# Fitting a Nanobody to a Bacterial tRNA-Binding Region

The nanobody covered a surface of strands and loops on a tRNA-binding region from Alphaproteobacteria, with an acidic stretch in one part and basic and polar residues in another. All structures were computer models, and the effects on binding were calculated from them rather than measured.

Target sequence: MSEAATISWADFEKVDIRSGTIVEAVPFPEARKPAYKLKIDFGEKIGIKKSSAQITRHYTPEQLIGKQVMAVVNFPPRQIGPFMSEVLTLGMPDEDGEVVLAAIDKPVPNGGKLF

Starting nanobody: QVQLQESGGGLVQAGGSLRLSCAASGTDLSLNKTGWYRQAPGKERELVAGIKSSGRTDYADSVKGRFTISRDNAKNTVYLQMNSLKPEDTAVYYCAVKGFDYETGDANKYYWGQGTQVTVSS

The predicted pose of the binder on its target:
Amino acid sequence: MSEAATISWADFEKVDIRSGTIVEAVPFPEARKPAYKLKIDFGEKIGIKKSSAQITRHYTPEQLIGKQVMAVVNFPPRQIGPFMSEVLTLGMPDEDGEVVLAAIDKPVPNGGKLF
Amino acid sequence: QVQLQESGGGLVQAGGSLRLSCAASGTDLSLNKTGWYRQAPGKERELVAGIKSSGRTDYADSVKGRFTISRDNAKNTVYLQMNSLKPEDTAVYYCAVKGFDYETGDANKYYWGQGTQVTVSS
């Protein structure tokens, strides 16, 4: 990683990150590694989008329903077996490398843009 | 691109010592879980020692007290100090780092080195 590398505001704006509420979370048995298939509500303009997320270590489906998360919504969709993943649900690794979700601290409208 | 390069293997008499090194590029070992694994002929690859991003370490029961994993963040290198070696320690030793694969979105991707042979003669 370059120590001196910086970006412009225009570079940051290329990544469209939105708040959304998980409305469905189910196991993804066709995935090569443990994962859930998610449906996330990003509000009326963007709608409900699908995401595959490798978050089975720390989360159950019950814990996920109703949770507000952040996702990149402007990647090309990605086919994973029979499932079309439309957005990237964001997270960070814990000390064991297991994914912890980047979540919204207080309620916000769905589809809010990260700035 | 993540690349891992092991070194330090060789032939050693039982009771001897070796120090393995794993130099990494394309990933920051201080932010990722790293480990040493080994595979003896006809056996499954097994975890020998791990070091978490926090620096906390973990060892297989068969090597506790004899092996020490460490990390030099400035050199982006992980080491395995192997003391009191036994013929049972004979294996190919691999380092691996757990990371995120930006091409596929796989958050549980392991990157492996090519391995270094350790042979302990009796």
């Amino acid at each position: 990683m370059s120590e001196a590398a910086t970006i412009s505001w225009a570079d940051f704006e290329k990544v469209d990150i939105r708040s959304g509420t998980i409305v469905e979370a189910v196991p993804f048995p066709e995935a090569r590694k443990p994962a859930y298939k998610l449906k996330i509500d990003f509000g009326e303009k963007i709608g409900i989008k699908k995401s595959s997320a490798q978050i089975t270590r720390h989360y159950t489906p019950e814990q996920l329903i109703g949770k507000q998360v952040m996702a990149v919504v402007n990647f090309p969709p990605r086919q994973i077996g029979p499932f079309m993943s439309e957005v990237l649900t964001l997270g960070m690794p814990d000390e064991d490398g297991e994914v912890v979700l980047a979540a919204i601290d207080k309620p916000v409208p769905n589809g809010g843009k990260l700035f | 691109q993540v690349q891992l390069q092991e070194s330090g293997g060789g032939l050693v008499q039982a009771g001897g010592s070796l120090r393995l090194s794993c130099a990494a590029s394309g990933t920051d070992l201080s932010l990722n879980k790293t480990g040493w694994y080994r595979q003896a002929p006809g056996k499954e690859r097994e975890l020998v020692a791990g070091i978490k991003s926090s620096g906390r370490t973990d060892y297989a029961d068969s090597v506790k007290g004899r092996f020490t994993i460490s990390r030099d963040n400035a050199k982006n290198t992980v080491y395995l100090q192997m003391n009191s070696l036994k013929p049972e320690d004979t294996a190919v030793y691999y380092c691996a780092v757990k990371g995120f694969d930006y091409e596929t979105g796989d958050a549980n991707k392991y990157y492996w080195g090519q391995g270094t042979q350790v042979t302990v003669s009796s």

Residues were numbered sequentially along each chain, not by an antibody scheme. Initially, the binder's CDR1 and CDR2 loops faced target E95 and D96, while CDR3 reached target K33, Q54, R78, G97 and E98. Each mutant was built from and compared with the working design, the best so far.

## The charged contacts

The CDR3 mutant K98M, D106T, N108G was predicted to bind far more weakly than the start. Binder K98 had formed a salt bridge with target E98, and binder D106 another with target K33, against which binder N108 also rested. The mutant had no reliable placement, plausibly because neutral side chains could not preserve these charge pairs.

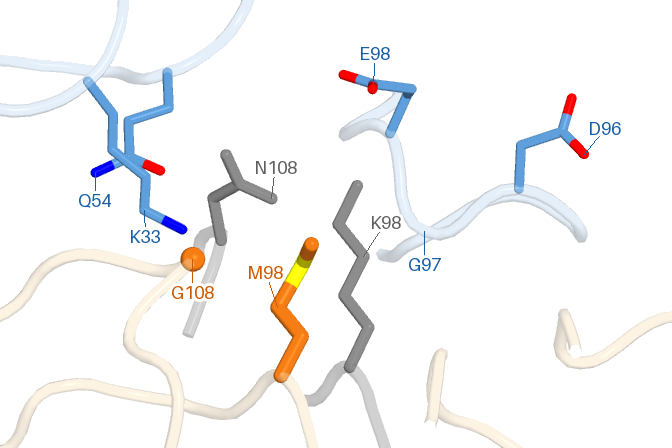
K98M and N108G near target K33, Q54, G97 and E98, with old side chains gray, new ones orange and target residues blue. These views use one predicted model apiece and draw its polar contacts as dashes; only those that persist from model to model count as bonds in the text.

K52D in CDR2, with A107L and N108D in CDR3, also ranked far lower. Binder K52 had paired with target D96, and the backbones of binder 107 and 108 had hydrogen-bonded to target Q54. No dependable model emerged, but an aspartate facing acidic residues suggested repulsion.

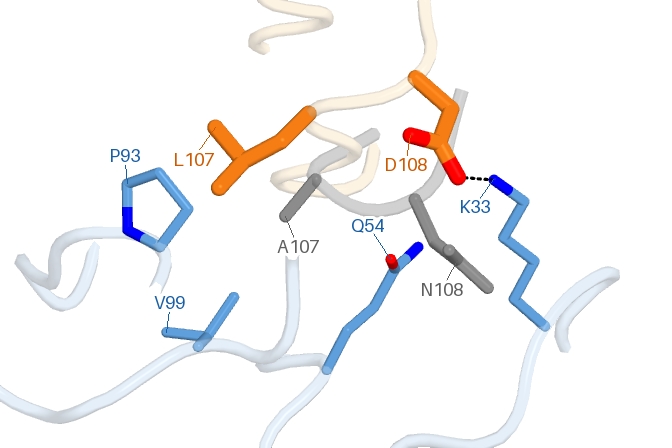
A107L and N108D near target K33, Q54 and V99.

Combining R56S in CDR2 with D106T was predicted to be highly damaging. Binder R56 had only grazed target E95, whereas D106 had engaged both target K33 and Q54. Losing the carboxylate was the likelier cause, although the mutant's position was too uncertain to confirm this.

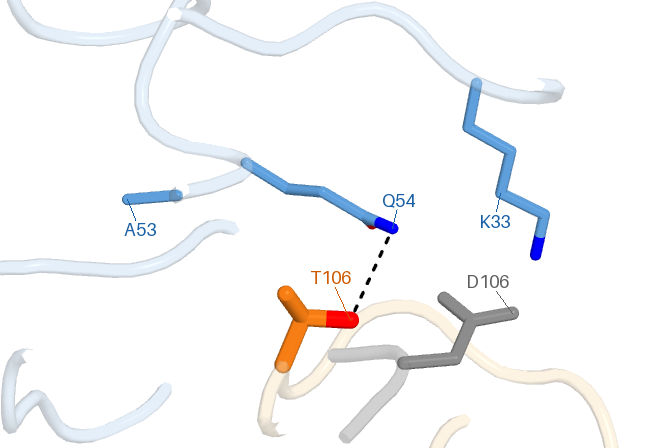
D106T beside target K33, A53 and Q54.

For S54N in CDR2 and K109G in CDR3, the predicted effect was strongly negative. Binder S54 had hydrogen-bonded to target E95, and K109 had merely brushed target K33. Asparagine may have fitted poorly or glycine loosened the loop; no trustworthy complex was available to decide.

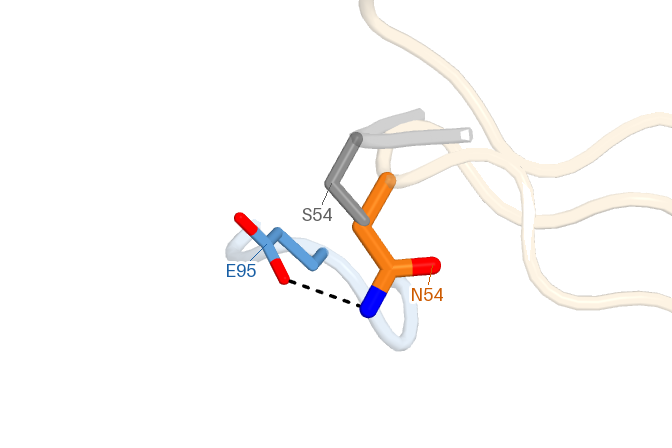
S54N beside target E95.

The CDR3 mutant T104N, D106S, A107I was expected to be a much weaker binder. Binder T104 and A107 had bonded through their backbones to target R78 and Q54, respectively. The mutant found no convincing orientation, and it again lacked the acidic partner for target K33.

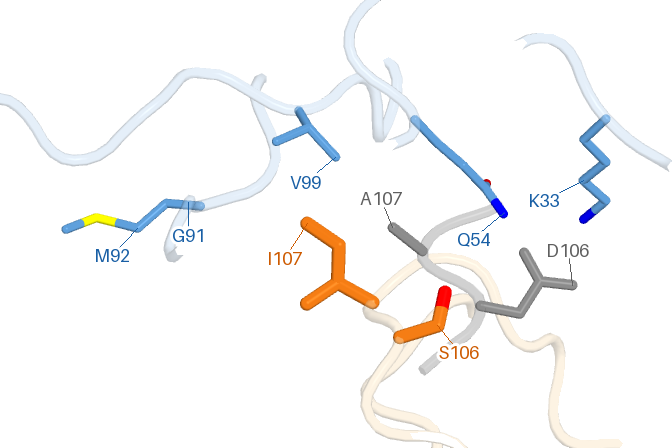
A107I and D106S near target K33, Q54 and V99.

K33T in CDR1, K52Q in CDR2 and Y110I in CDR3 together ranked far lower. Binder K33 and K52 had both lain against target D96, while Y110 had made no consistent contact. The new arrangement was unresolved, but removing positive charge beside the acidic loop was a plausible cost.

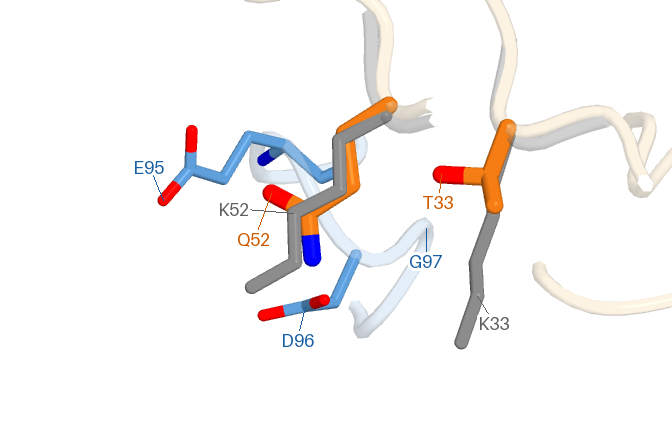
K52Q and K33T near target E95, D96 and G97, with the mutant laid onto the earlier design's pose.

The pair K33F and N108A was predicted to bind more weakly. Binder K33 had rested on target D96, and binder N108 on target K33. Without a reliable model, neither the bulky ring nor the shortened side chain could be singled out, and the starting nanobody remained the working design.

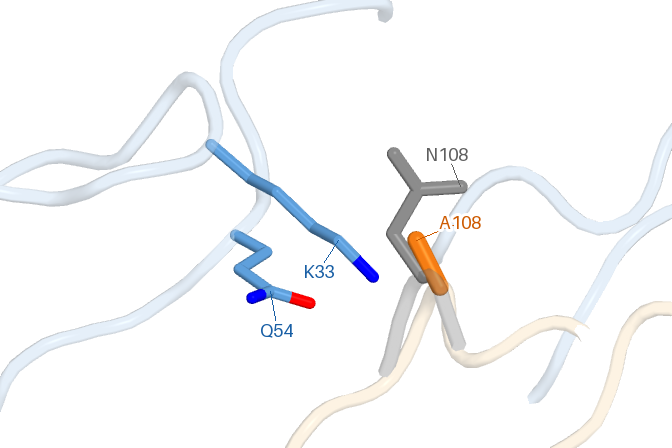
N108A beside target K33 and Q54.

## CDR3 and the surface around target R78 and Q54

G105E with N108Q, both in CDR3, was predicted to be advantageous. Glycine had made no lasting contact, but binder E105 formed a salt bridge with target R78 and packed against R78 and L88. Binder Q108 kept the asparagine's contacts with target K33 and Q54. The new charge pair was the likelier explanation, and both mutations entered the working design.

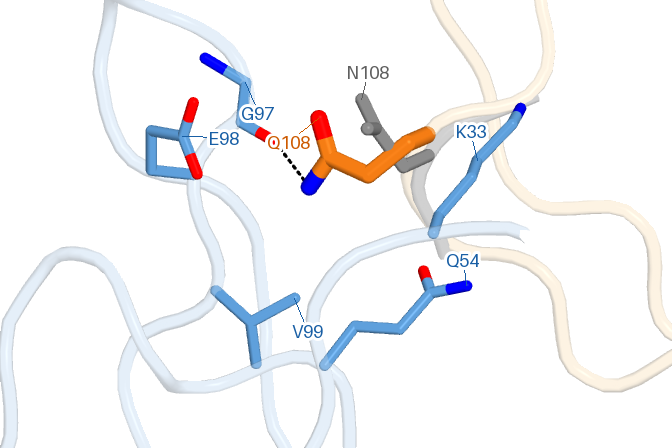
N108Q near target K33, Q54, G97 and E98.

K33I in CDR1 with Y102F in CDR3 ranked lower. Binder I33 touched target E95 as well as D96, while F102 only skimmed target R78, which the tyrosine had not steadily reached. Losses elsewhere may have outweighed this: binder K52 stopped packing on target E95, binder S53 lost its backbone bond to E95, and binder E105 stopped packing on target R78.

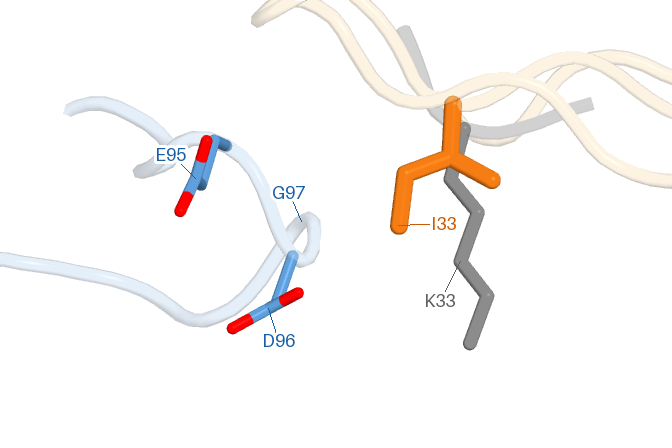
K33I near target E95, D96 and G97.

Paired instead with A107S, K33I was predicted to be tolerated, with little net change. Isoleucine lay on target D96 as lysine had, and the serine added a side-chain hydrogen bond to target Q54. Binder E105 gained contacts with target I80 and S85 but lost its salt bridge, and binder S53 lost its bond to target E95. These changes seemingly balanced, and the mutant was not kept.

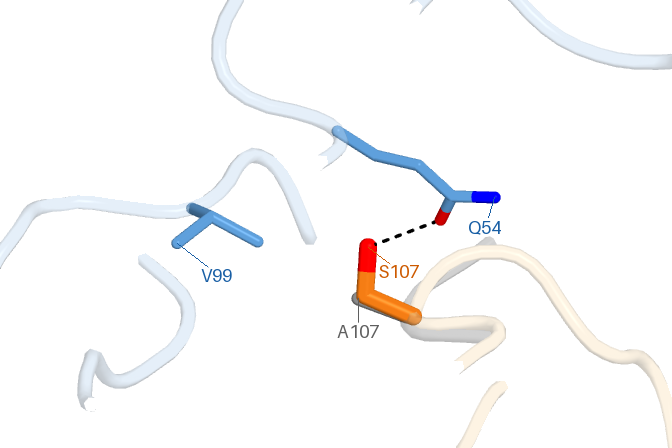
A107S beside target Q54 and V99.

The predicted effect of R56K in CDR2 with A107N was negative. Binder N107 added a bond to the backbone of target Q54 and packed on Q54 and V99. However, the salt bridge that binder R56 made with target E95 in the working design disappeared, as did the S53 backbone bond. Lysine, slightly shorter and lacking arginine's broad charged tip, may have been a poorer partner.

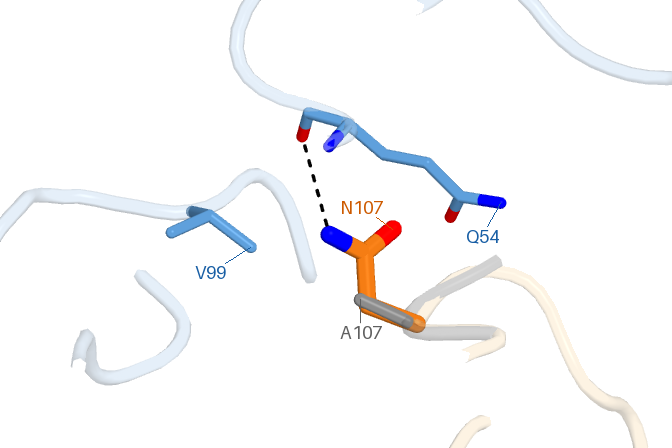
A107N beside target Q54 and V99.

L31T in CDR1 with A107S ranked about level with the working design. Binder T31 just reached target P93, where leucine had made no regular contact, and S107 again added a hydrogen bond to target Q54. That bond apparently bought little, and neither mutation was retained.

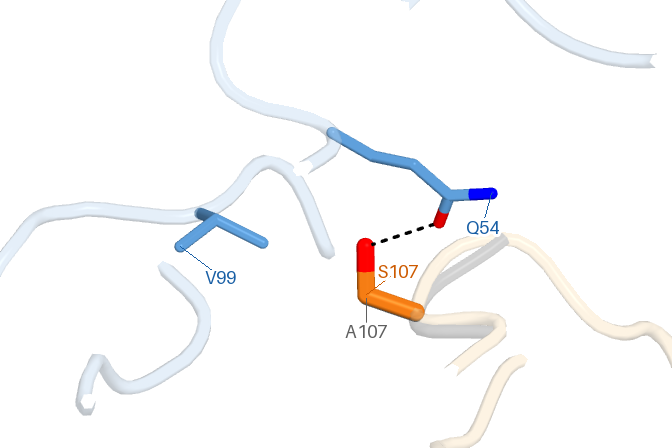
A107S next to target Q54 and V99.

The CDR3 mutant T104W, D106Q was expected to be a weaker binder. Tryptophan packed on target F75 and R78, replacing the threonine's backbone bond to R78. Glutamine gave up the links to target K33 and Q54 for glancing contact with target L88 through G91. Binder A107 also lost its bond to Q54, suggesting that the added aromatic surface could not compensate for a dislodged loop.

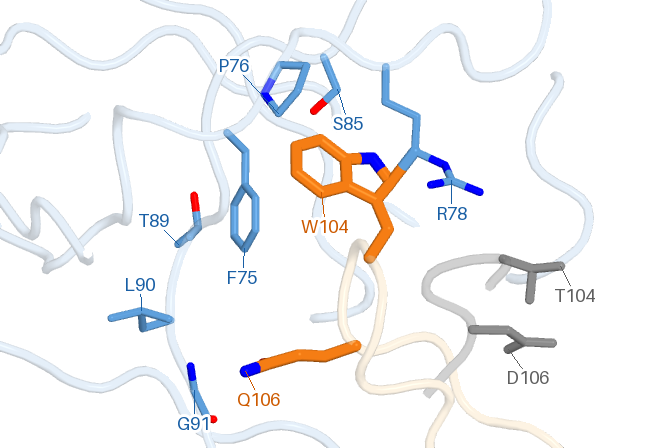
D106Q and T104W near target F75, R78, T89 and L90, with the old binder laid onto the new pose.

## CDR3 along target F75, T89 and V99

S53N in CDR2, with Y102F and A107R in CDR3, was predicted to bind more tightly. Binder N53 traded a backbone bond with target E95 for packing there and a bond to the backbone of target D94. Binder F102 settled against target F75 and R78. Binder R107 kept the backbone bond to target Q54, and its long side chain reached the backbone of target T89 and packed on V99.

Nearby, binder F100 met target L88 and binder E105 gained target S52 and I80, although binder K98 lost its salt bridge. The broader CDR3 contact probably outweighed that loss, and all three mutations were carried forward.

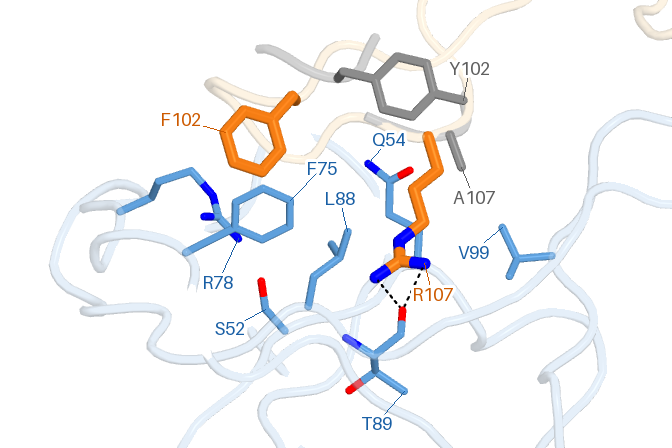
A107R and Y102F near target Q54, F75, R78, T89 and V99.

F102G with R107Y ranked lower. Binder Y107 preserved the arginine's contacts and added packing on target A53 and Q54, but glycine left target F75 and scarcely touched R78. Binder E105 also lost its bond to target S52. The missing ring was a plausible cause, despite a new salt bridge between binder E103 and target R78.

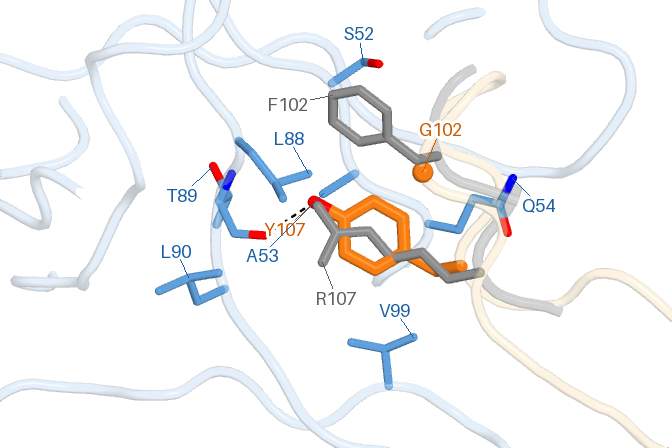
R107Y and F102G, with target A53, Q54, T89 and V99.

The reversions F102Y and R107A were predicted to be highly damaging. Tyrosine failed to hold the contact with target F75 and R78, perhaps because its hydroxyl suited that spot poorly, and alanine kept only the backbone bond to target Q54. Since N53 was still present, the earlier gain appeared to depend on one or both CDR3 mutations.

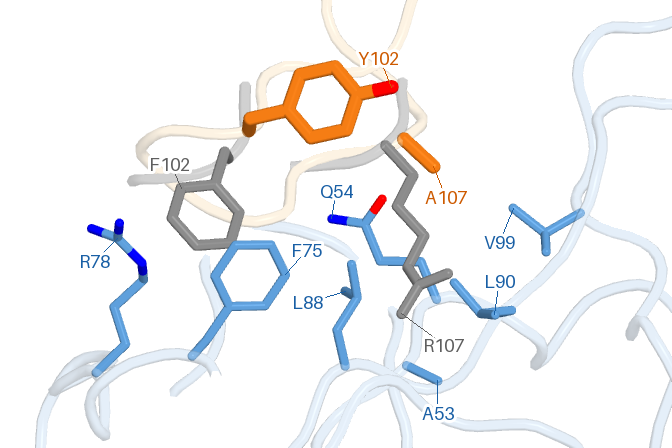
R107A and F102Y near target Q54, F75, R78 and V99.

The CDR3 mutant K98R, E105G was expected to be a far weaker binder. Binder K98 had bonded to the backbone of target D96. Binder E105 had paired with target R78, hydrogen-bonded to S52 and S85, and packed on I80. The mutant could not be placed reliably, but glycine offered no side chain for that network.

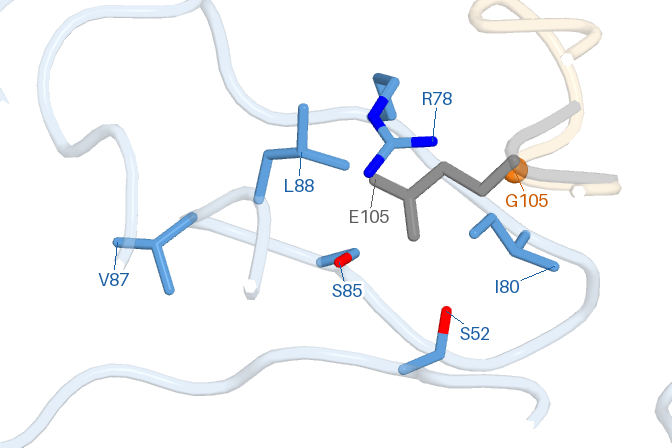
E105G among target S52, R78, I80 and S85.

E105Y with Q108T likewise ranked far lower and gave no credible complex. Tyrosine lacked the charge to pair with target R78, and threonine was probably too short to replace binder Q108, which by then lay on target G97 and E98 and hydrogen-bonded to E98. The working design kept E105 and Q108.

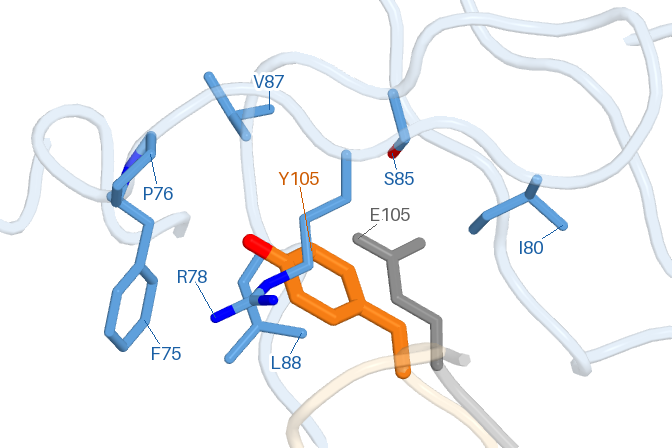
E105Y near target F75, R78, I80 and S85.

## CDR1 and CDR2 at the acidic loop

K33I in CDR1 with S54T in CDR2 was predicted to bind more tightly. Isoleucine rested on target D96 as lysine had. Threonine kept the serine's hydrogen bond to target E95 and added packing, plausibly through its extra methyl group. Given the mixed results with K33I, threonine seemed the likelier contributor, though it was never tested alone. Both mutations were kept.

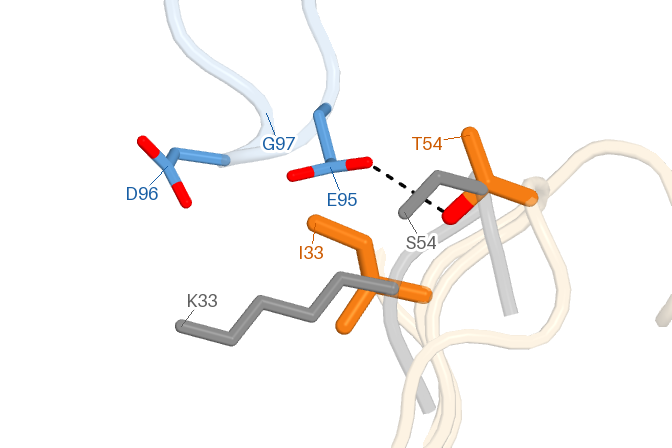
K33I and S54T near target E95, D96 and G97.

## What the target wanted

This last mutant was the best overall, carrying K33I, S53N, S54T, Y102F, G105E, A107R and N108Q. It ranked far higher than the start, although its modelled interface was only moderately confident.

Final nanobody: QVQLQESGGGLVQAGGSLRLSCAASGTDLSLNITGWYRQAPGKERELVAGIKNTGRTDYADSVKGRFTISRDNAKNTVYLQMNSLKPEDTAVYYCAVKGFDFETEDRQKYYWGQGTQVTVSS

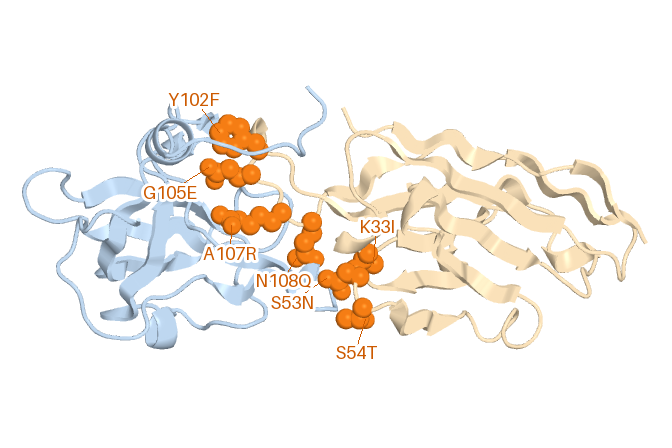
The whole final complex, with the target pale blue, the binder pale orange and side chains that differ from the start as orange spheres.

The predictions favored an acidic pair in CDR3: binder E105 for target R78, S52 and S85, and binder D106 for target K33 and Q54. Around these, they favored phenylalanines at binder 100 and 102 against target L88 and F75, arginine at 107 reaching target T89 and V99, and glutamine at 108 beside target E98. The target's acidic loop was best met by binder K52, K98 and a small hydroxyl-bearing T54, with isoleucine acceptable at binder 33.

Because mutations always came in groups, these preferences remained inferences. The predictions argued against removing the carboxylates at binder 105 or 106, neutralizing or reversing the charge at 52, and dropping the ring at 102. They also argued against adding local contacts at the expense of established ones elsewhere.